The target is a bacterial FkbM family methyltransferase.

Target sequence: MSLRKLIEQLTGTRIYRSLPRGIDFAQDIANSLPTYRTDIVFDIGANVGQSSRLYLVKFPNAHIYCFEPVSDTFRRLQDKLQSNERVDCYRLAFGSSKSTGRMVLQGSSNKMFFLLDPSKESPANNNVPTESVDIVTVDGFCHTNGIDRINFLKIDTEGGDLDVLKGAVNMLAEQKIDFVQVEAGMNPSNRRHVPLESLKEFLESQRYFLFGIYEQVNEWPTRAPHLRRTNPVFVSQTLIERNRMSTDSNA

Starting binder sequence: GIKIPVDKLKSGTIVIIIDFYDDDGKLTLTILIRLKPDGTIIIDLLFKDKDGNVVNAIYIIKPGENR

The predicted pose of the binder on its target:
């Protein structure tokens, strides 16, 4: 009996040397597109930079643009990552048009902050602390900063993901974003996140197709068997066509 | 010194990154450990070979069946 099999039996675990699809996005890219290089990453809703620290390891050539609209969270992001020469941090929110918005400050250890919809006033909103933030579009930011292409656009805005995508419509239509990751609500009881079907319909209308489903989270209050949330990744049609030509030459 | 930063992703995954440096302060090895809420453990070994190429060895440990 091998040492591996002994460990598996004693611990009740299984050890694999090959990652199934949907476990590690960077490895899935490497397996599907072995010469592809991730050079520019947008981390929209970067929080304290936990995802971007992972991206720095998994994408060793990448320059990462981190965006976090909440001022206290942004300072913590800067403390963690600003000294890294491959990272630039911005206190900005993203949406469908350039404007100024208000962030709700309902802090917890996992901070769930979101933009207020100015068209929906309520007495409860008047009692919640807020702060102002500049809202930009992906198209506008890239134009202003001379960014012609994004390899990986990560979006995690706690319900604003579709608006961020609408603000990227020119970059998407021109196929200048290779991979898009969103945070999708997987069932009707999840009212925090944009439903998967809405995100999928919009991205497919821009010739983006599902590449993989990552970070599956079950319904946490009940430990129920169905999904609450995932982080699907979509890939551009242009990159799919480039891969087909490469695969044909290798076959 | 060793710095062992620990992050928690929104999914509940715990991320541990351990960097090792040579005498000149150059990064030579990174060990990345991901502890998922379902008990899955992912371990990445990222290092440079003698030619300077980045080598990534990945291991995944999943919970077995309960029966």
């Amino acid at each position: 009996m091998s040492l591996r099999k002994l460990i598996e039996q004693l611990t009740g675990t299984r050890i694999y040397r090959s990652l199934p699809r949907g476990i590690d996005f960077a490895q899935d890219i490497a397996n599907s597109l072995p010469t592809y290089r991730t050079d520019i990453v947008f981390d929209i809703g970067a929080n304290v930079g936990q995802s971007s620290r992972l991206y720095l390891v998994k994408f060793p050539n990448a320059h990462i643009y981190c965006f976090e609209p909440v001022s206290d969270t942004f300072r913590r992001l800067q403390d963690k990552l600003q000294s890294n020469e491959r990272v630039d941090c911005y206190r900005l929110a993203f949406g469908s048009s350039k404007s100024t918005g208000r962030m709700v400050l309902q802090g917890s250890s996992n901070k769930m902050f979101f933009l207020l919809d100015p068209s929906k006033e309520s007495p409860a909103n008047n009692n919640v602390p807020t702060e102002s933030v500049d809202i930009v579009t992906v198209d506008g930011f890239c134009h202003t900063n001379g960014i012609d292409r994004i390899n990986f656009l990560k979006i995690d805005t706690e319900g604003g993901d579709l608006d961020v995508l609408k603000g990227a419509v020119n970059m998407l239509a021109e196929q200048k974003i290779d991979f898009v990751q969103v945070e999708a609500g997987m069932n009707p009881s999840n009212r925090r996140h944009v439903p998967l079907e809405s995100l999928k319909e919009f991205l497919e209308s821009q010739r983006y197709f599902l590449f993989g489903i990552y970070e599956q989270v079950n319904e946490w209050p009940t430990r129920a068997p169905h999904l609450r949330r995932t982080n699907p990744v979509f890939v551009s049609q242009t990159l799919i066509e480039r891969n087909r030509m490469s695969t044909d030459s290798n076959a | 010194g060793i710095k062992i930063p620990v992050d928690k992703l929104k999914s509940g995954t715990i991320v541990i990154i351990i960097d090792f440096y040579d005498d000149d302060g150059k990064l030579t090895l990174t060990i990345l450990i991901r502890l998922k809420p379902d008990g899955t453990i992912i371990i990445d070994l990222l290092f440079k070979d003698k030619d300077g190429n980045v080598v990534n060895a990945i291991y995944i440990i999943k919970p077995g069946e309960n029966r």

Every structure and every effect on binding described here is a computational prediction, not a measurement.

Between the starting design and its I60E variant, the predicted better binder is the starting design, by far, so it remains the parent. Binder Ile60 pairs its backbone with target Tyr16 and packs against Tyr16, Leu19 and Ile23. With glutamate there is no reliable pose, probably because this hydrophobic patch cannot accommodate a charge.

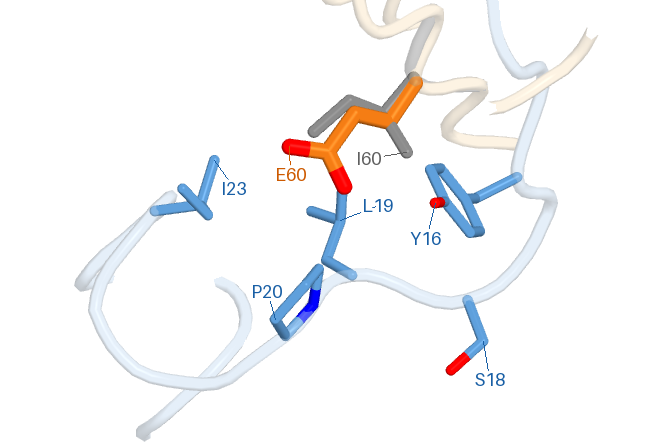
I60E overlaid on the parent's pose, with the old side chain gray, the new one orange, and target residues including Tyr16, Leu19 and Ile23 blue. These views use one predicted model apiece and draw its polar contacts as dashes; some don't hold up in repeat predictions, and the text doesn't count them.

For L46E, the predicted effect on binding is unfavorable. Binder Leu46 rests against Val57 on a target helix, while the variant cannot be placed with confidence. A carboxylate is presumably a poor neighbor for valine, and leucine stays.

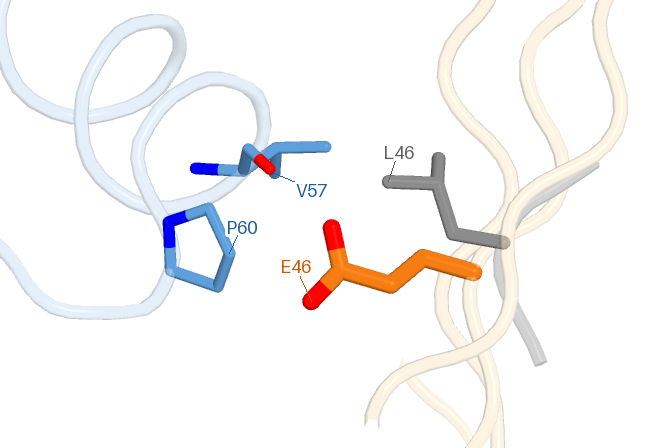
L46E with target Val57 and Pro60.

In the I61G variant, predicted affinity falls sharply relative to the parent. Binder Ile61 contacts target Thr13 and Ile15, and the variant has no dependable pose. Glycine removes the side chain and may also loosen the strand that pairs with the target, so Ile61 is kept.

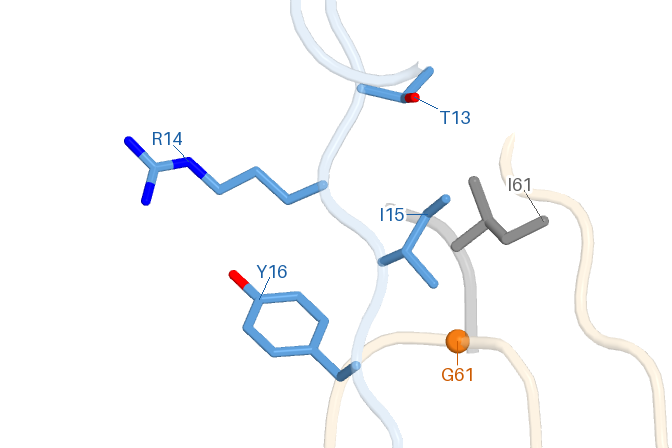
I61G overlaid on the parent's pose, with target Thr13 through Tyr16.

With Y59L, the modelled complex seems about as tightly bound, and the parent stands. Binder Tyr59 lies against target Arg17, whereas leucine meets target Ile15. Elsewhere, binder Ile42 gains target Leu19, while binder Lys10 and Ile61 lose their packing against target Asp156 and Ile15, respectively. These gains and losses may cancel.

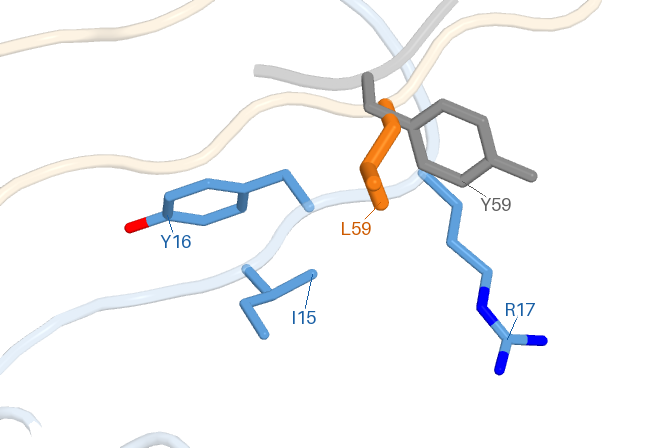
Y59L with target Ile15, Tyr16 and Arg17.

Of the parent and the S11E variant, the parent is expected to bind better and is retained. Binder Ser11, in a loop, hydrogen-bonds to target Glu215 and sits against it. The variant's placement is uncertain, plausibly because a longer, negative side chain repels that acid.

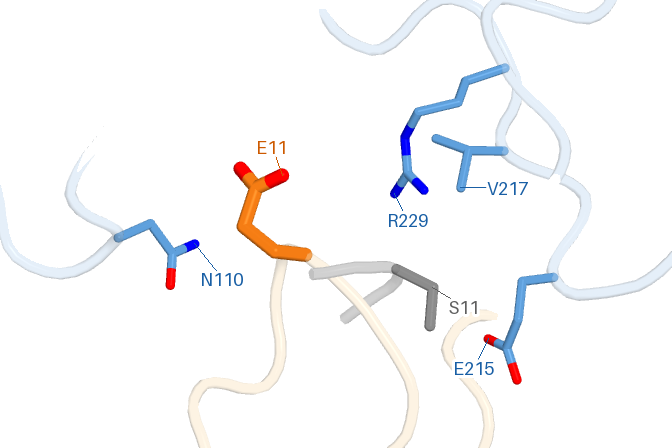
S11E overlaid on the parent's pose, with target Glu215, Val217 and Arg229.

For K26R, the computed verdict on binding is strongly favorable, and this variant becomes the parent. Neither lysine nor arginine at this binder loop position keeps a stable contact with the target, but the pose shifts. Binder Tyr59 gains a backbone hydrogen bond with target Tyr16 and packing against Tyr16 and Ser18. Binder Leu32, Leu46 and Ile58 lose contact with target Lys58, Val57 and Leu19, respectively. The new strand pairing may underlie the gain, though the contacts do not show how arginine brings it about.

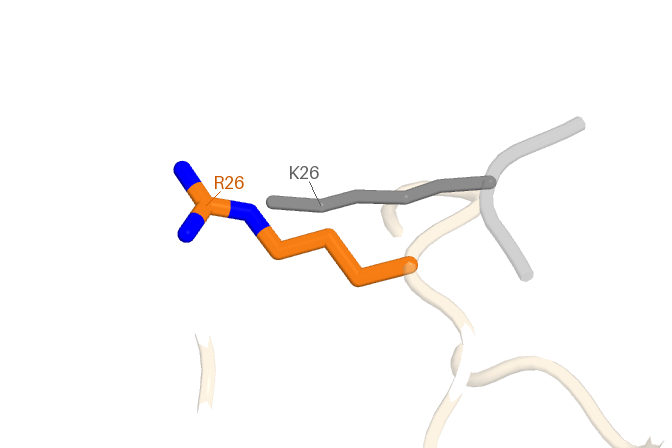
K26R, with no target residue near enough to draw.

In the A57P variant, predicted affinity rises, and the substitution is carried forward. Alanine and proline both only graze target Tyr16 and Arg17, so contacts do not explain the gain. Proline may stiffen the binder loop leading into the pairing strand.

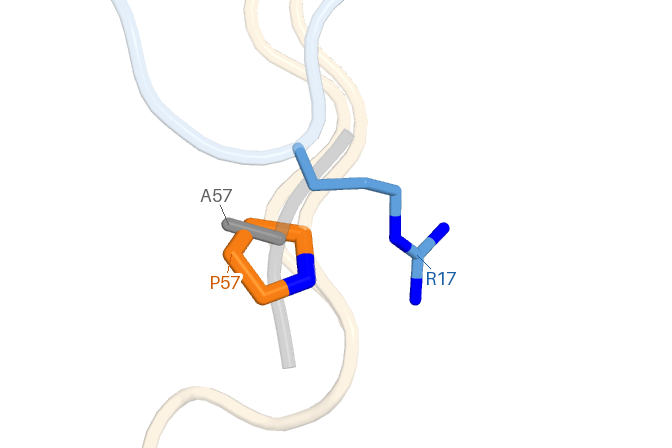
A57P with target Arg17.

With L9V, the modelled complex seems more loosely bound, so binder Leu9 stays. Both residues lean on target Gln50. The shorter, beta-branched valine may fit that surface less well, although no contact is lost outright.

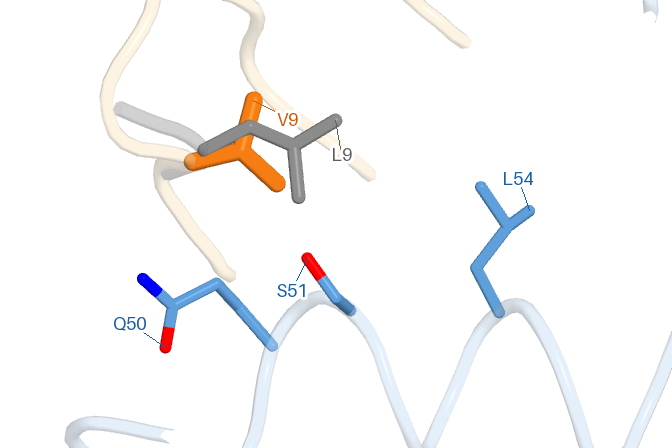
L9V with target Gln50, Ser51 and Leu54.

Between the parent and the N56M variant, neither is clearly the better binder in the prediction. Asparagine and methionine alike only brush target Arg17, so the added hydrophobic surface apparently finds little to cover. The binder keeps Asn56.

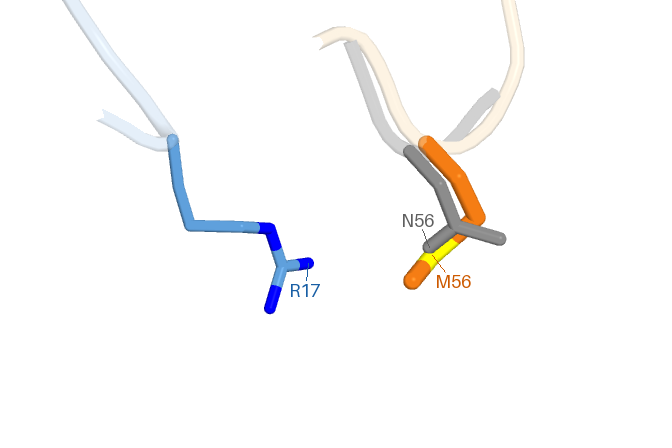
N56M with target Arg17.

For P5F, the predicted effect on binding is favorable, making this the new parent. Binder position 5 packs against target Arg53 before and after. An aromatic ring may offer arginine a broader face, and phenylalanine may also suit the binder's first strand better than proline does.

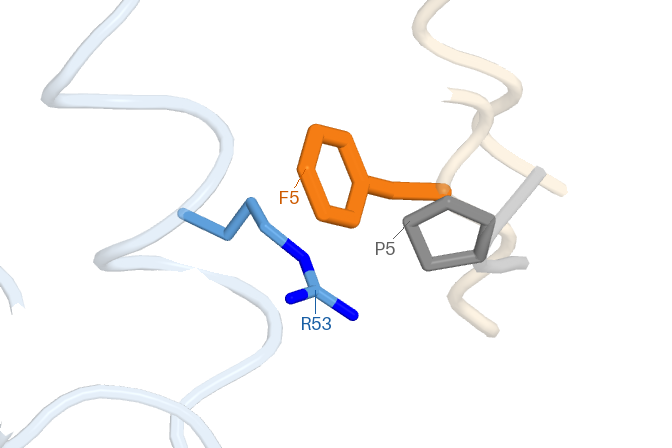
P5F with target Arg53.

In the P63H variant, computed affinity stays about level, and the parent is unchanged. Binder Pro63 makes only glancing contact with target Gly12, and histidine makes none that persists. This loop position appears to contribute little to the interface.

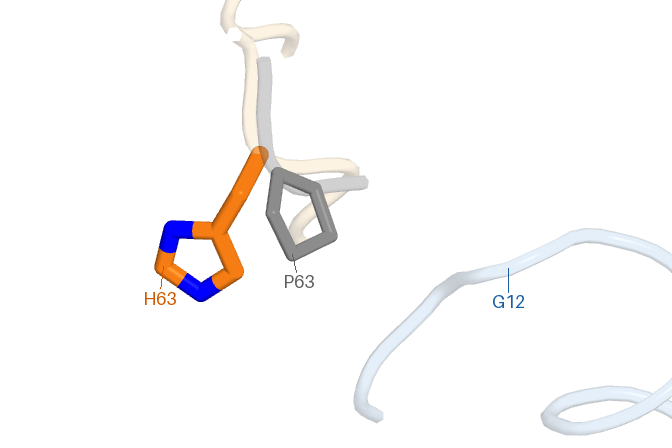
P63H with target Gly12.

With L9H, the modelled complex seems about as tightly bound, and leucine is retained. Histidine preserves the packing against target Gln50 and adds a hydrogen bond to its backbone. The cost of taking a polar ring out of water may offset that bond. Histidine, like leucine, reaches farther than valine, which could explain why it is tolerated.

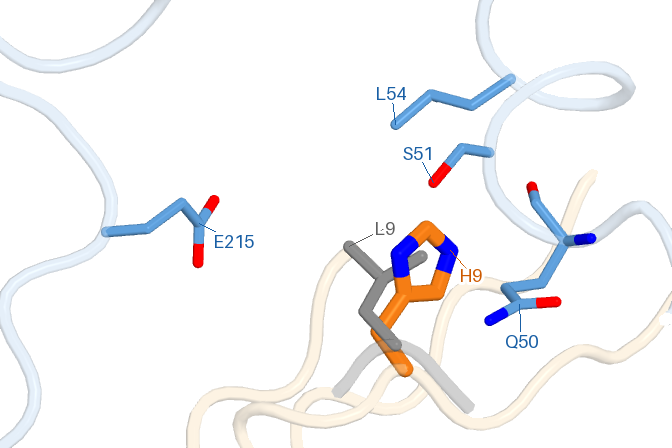
L9H with target Gln50, Ser51, Leu54 and Glu215.

Of the parent and the D7L variant, the predicted better binder is the parent, which stays. Binder Asp7 touches target Gln50 and forms salt bridges with target Arg53 and Lys80. Leucine packs against Gln50 and Arg53 but gives up the bridges, suggesting that packing cannot replace a negative charge at this basic site.

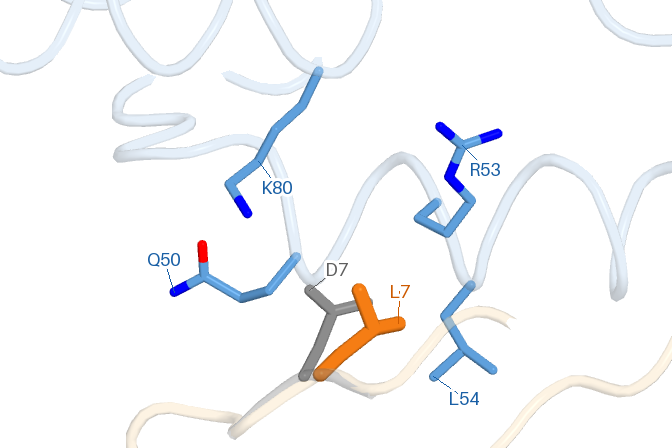
D7L with target Gln50, Arg53, Leu54 and Lys80.

For K8Q, the computed verdict on binding is neutral, and the substitution is not adopted. Binder Lys8 hardly reaches target Gln50, and the same holds for glutamine. The positive charge here seems to matter little.

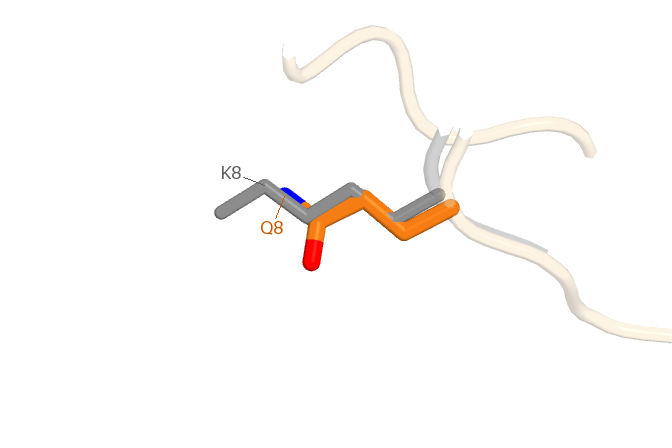
K8Q, with no target residue close enough to show.

In the K8N variant, predicted affinity also stays about level, leaving the parent in place. The shorter asparagine has the same marginal contact with target Gln50 as lysine, consistent with a position at the fringe of the interface.

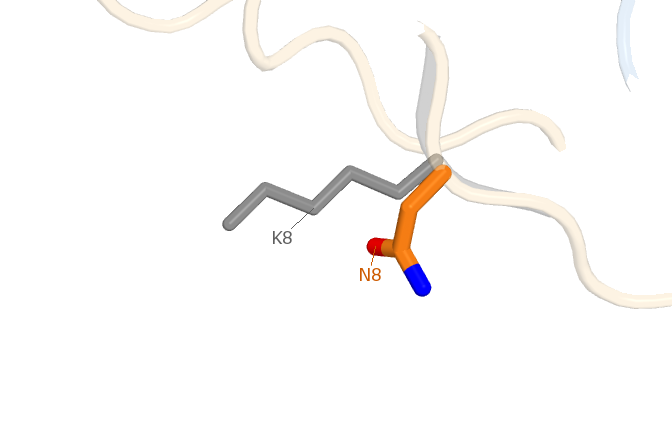
K8N, with no target residue within drawing distance.

The best design carries P5F, K26R and A57P. It is predicted to bind far better than the starting design, and its interface is modelled with confidence.

Final binder sequence: GIKIFVDKLKSGTIVIIIDFYDDDGRLTLTILIRLKPDGTIIIDLLFKDKDGNVVNPIYIIKPGENR

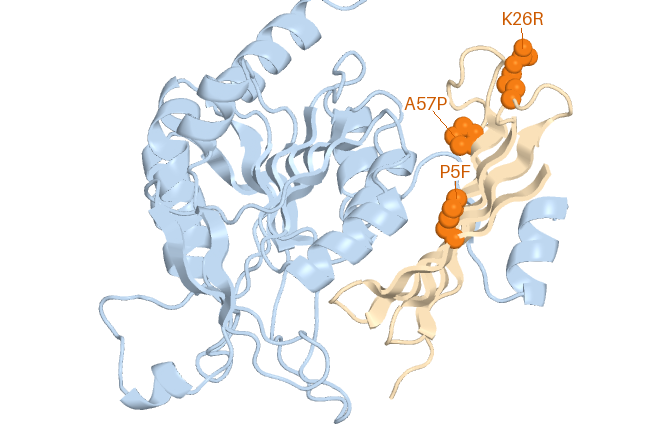
The final complex, with the target pale blue, the binder pale orange and the side chains changed by P5F, K26R and A57P as orange spheres.

The predictions favor a binder that pairs a strand with target Arg14 through Tyr16 and covers the adjoining surface with hydrophobic side chains. In the final pose, the pairing has moved by one residue from the start: binder Tyr59 bonds to the backbone of target Tyr16, and binder Ile61 to that of target Arg14. Both also pack against target Tyr16 and Leu19, while binder Ile60 rests on target Thr13.

Along the target's helical surface, the predictions favor an aromatic residue at binder position 5 against Arg53, an acid at 7 for Arg53 and Lys80, and leucine or histidine at 9 against Gln50. Binder Ser11 suits target Glu215 better than an acid does. Binder Lys10 and Arg34 form salt bridges with target acids, and binder Ile17, Thr30 and Leu32 cover the helix, but these positions are untested. Binder Arg26 and Pro57 are favored despite little or no direct contact, whereas the substitutions tried at 8, 56 and 63 make little difference.

The substitutions predicted to weaken binding, and so best avoided, are glutamate at binder position 11, 46 or 60 and glycine at 61, all tested before the pose shifts, along with valine at 9 and leucine in place of the acid at 7.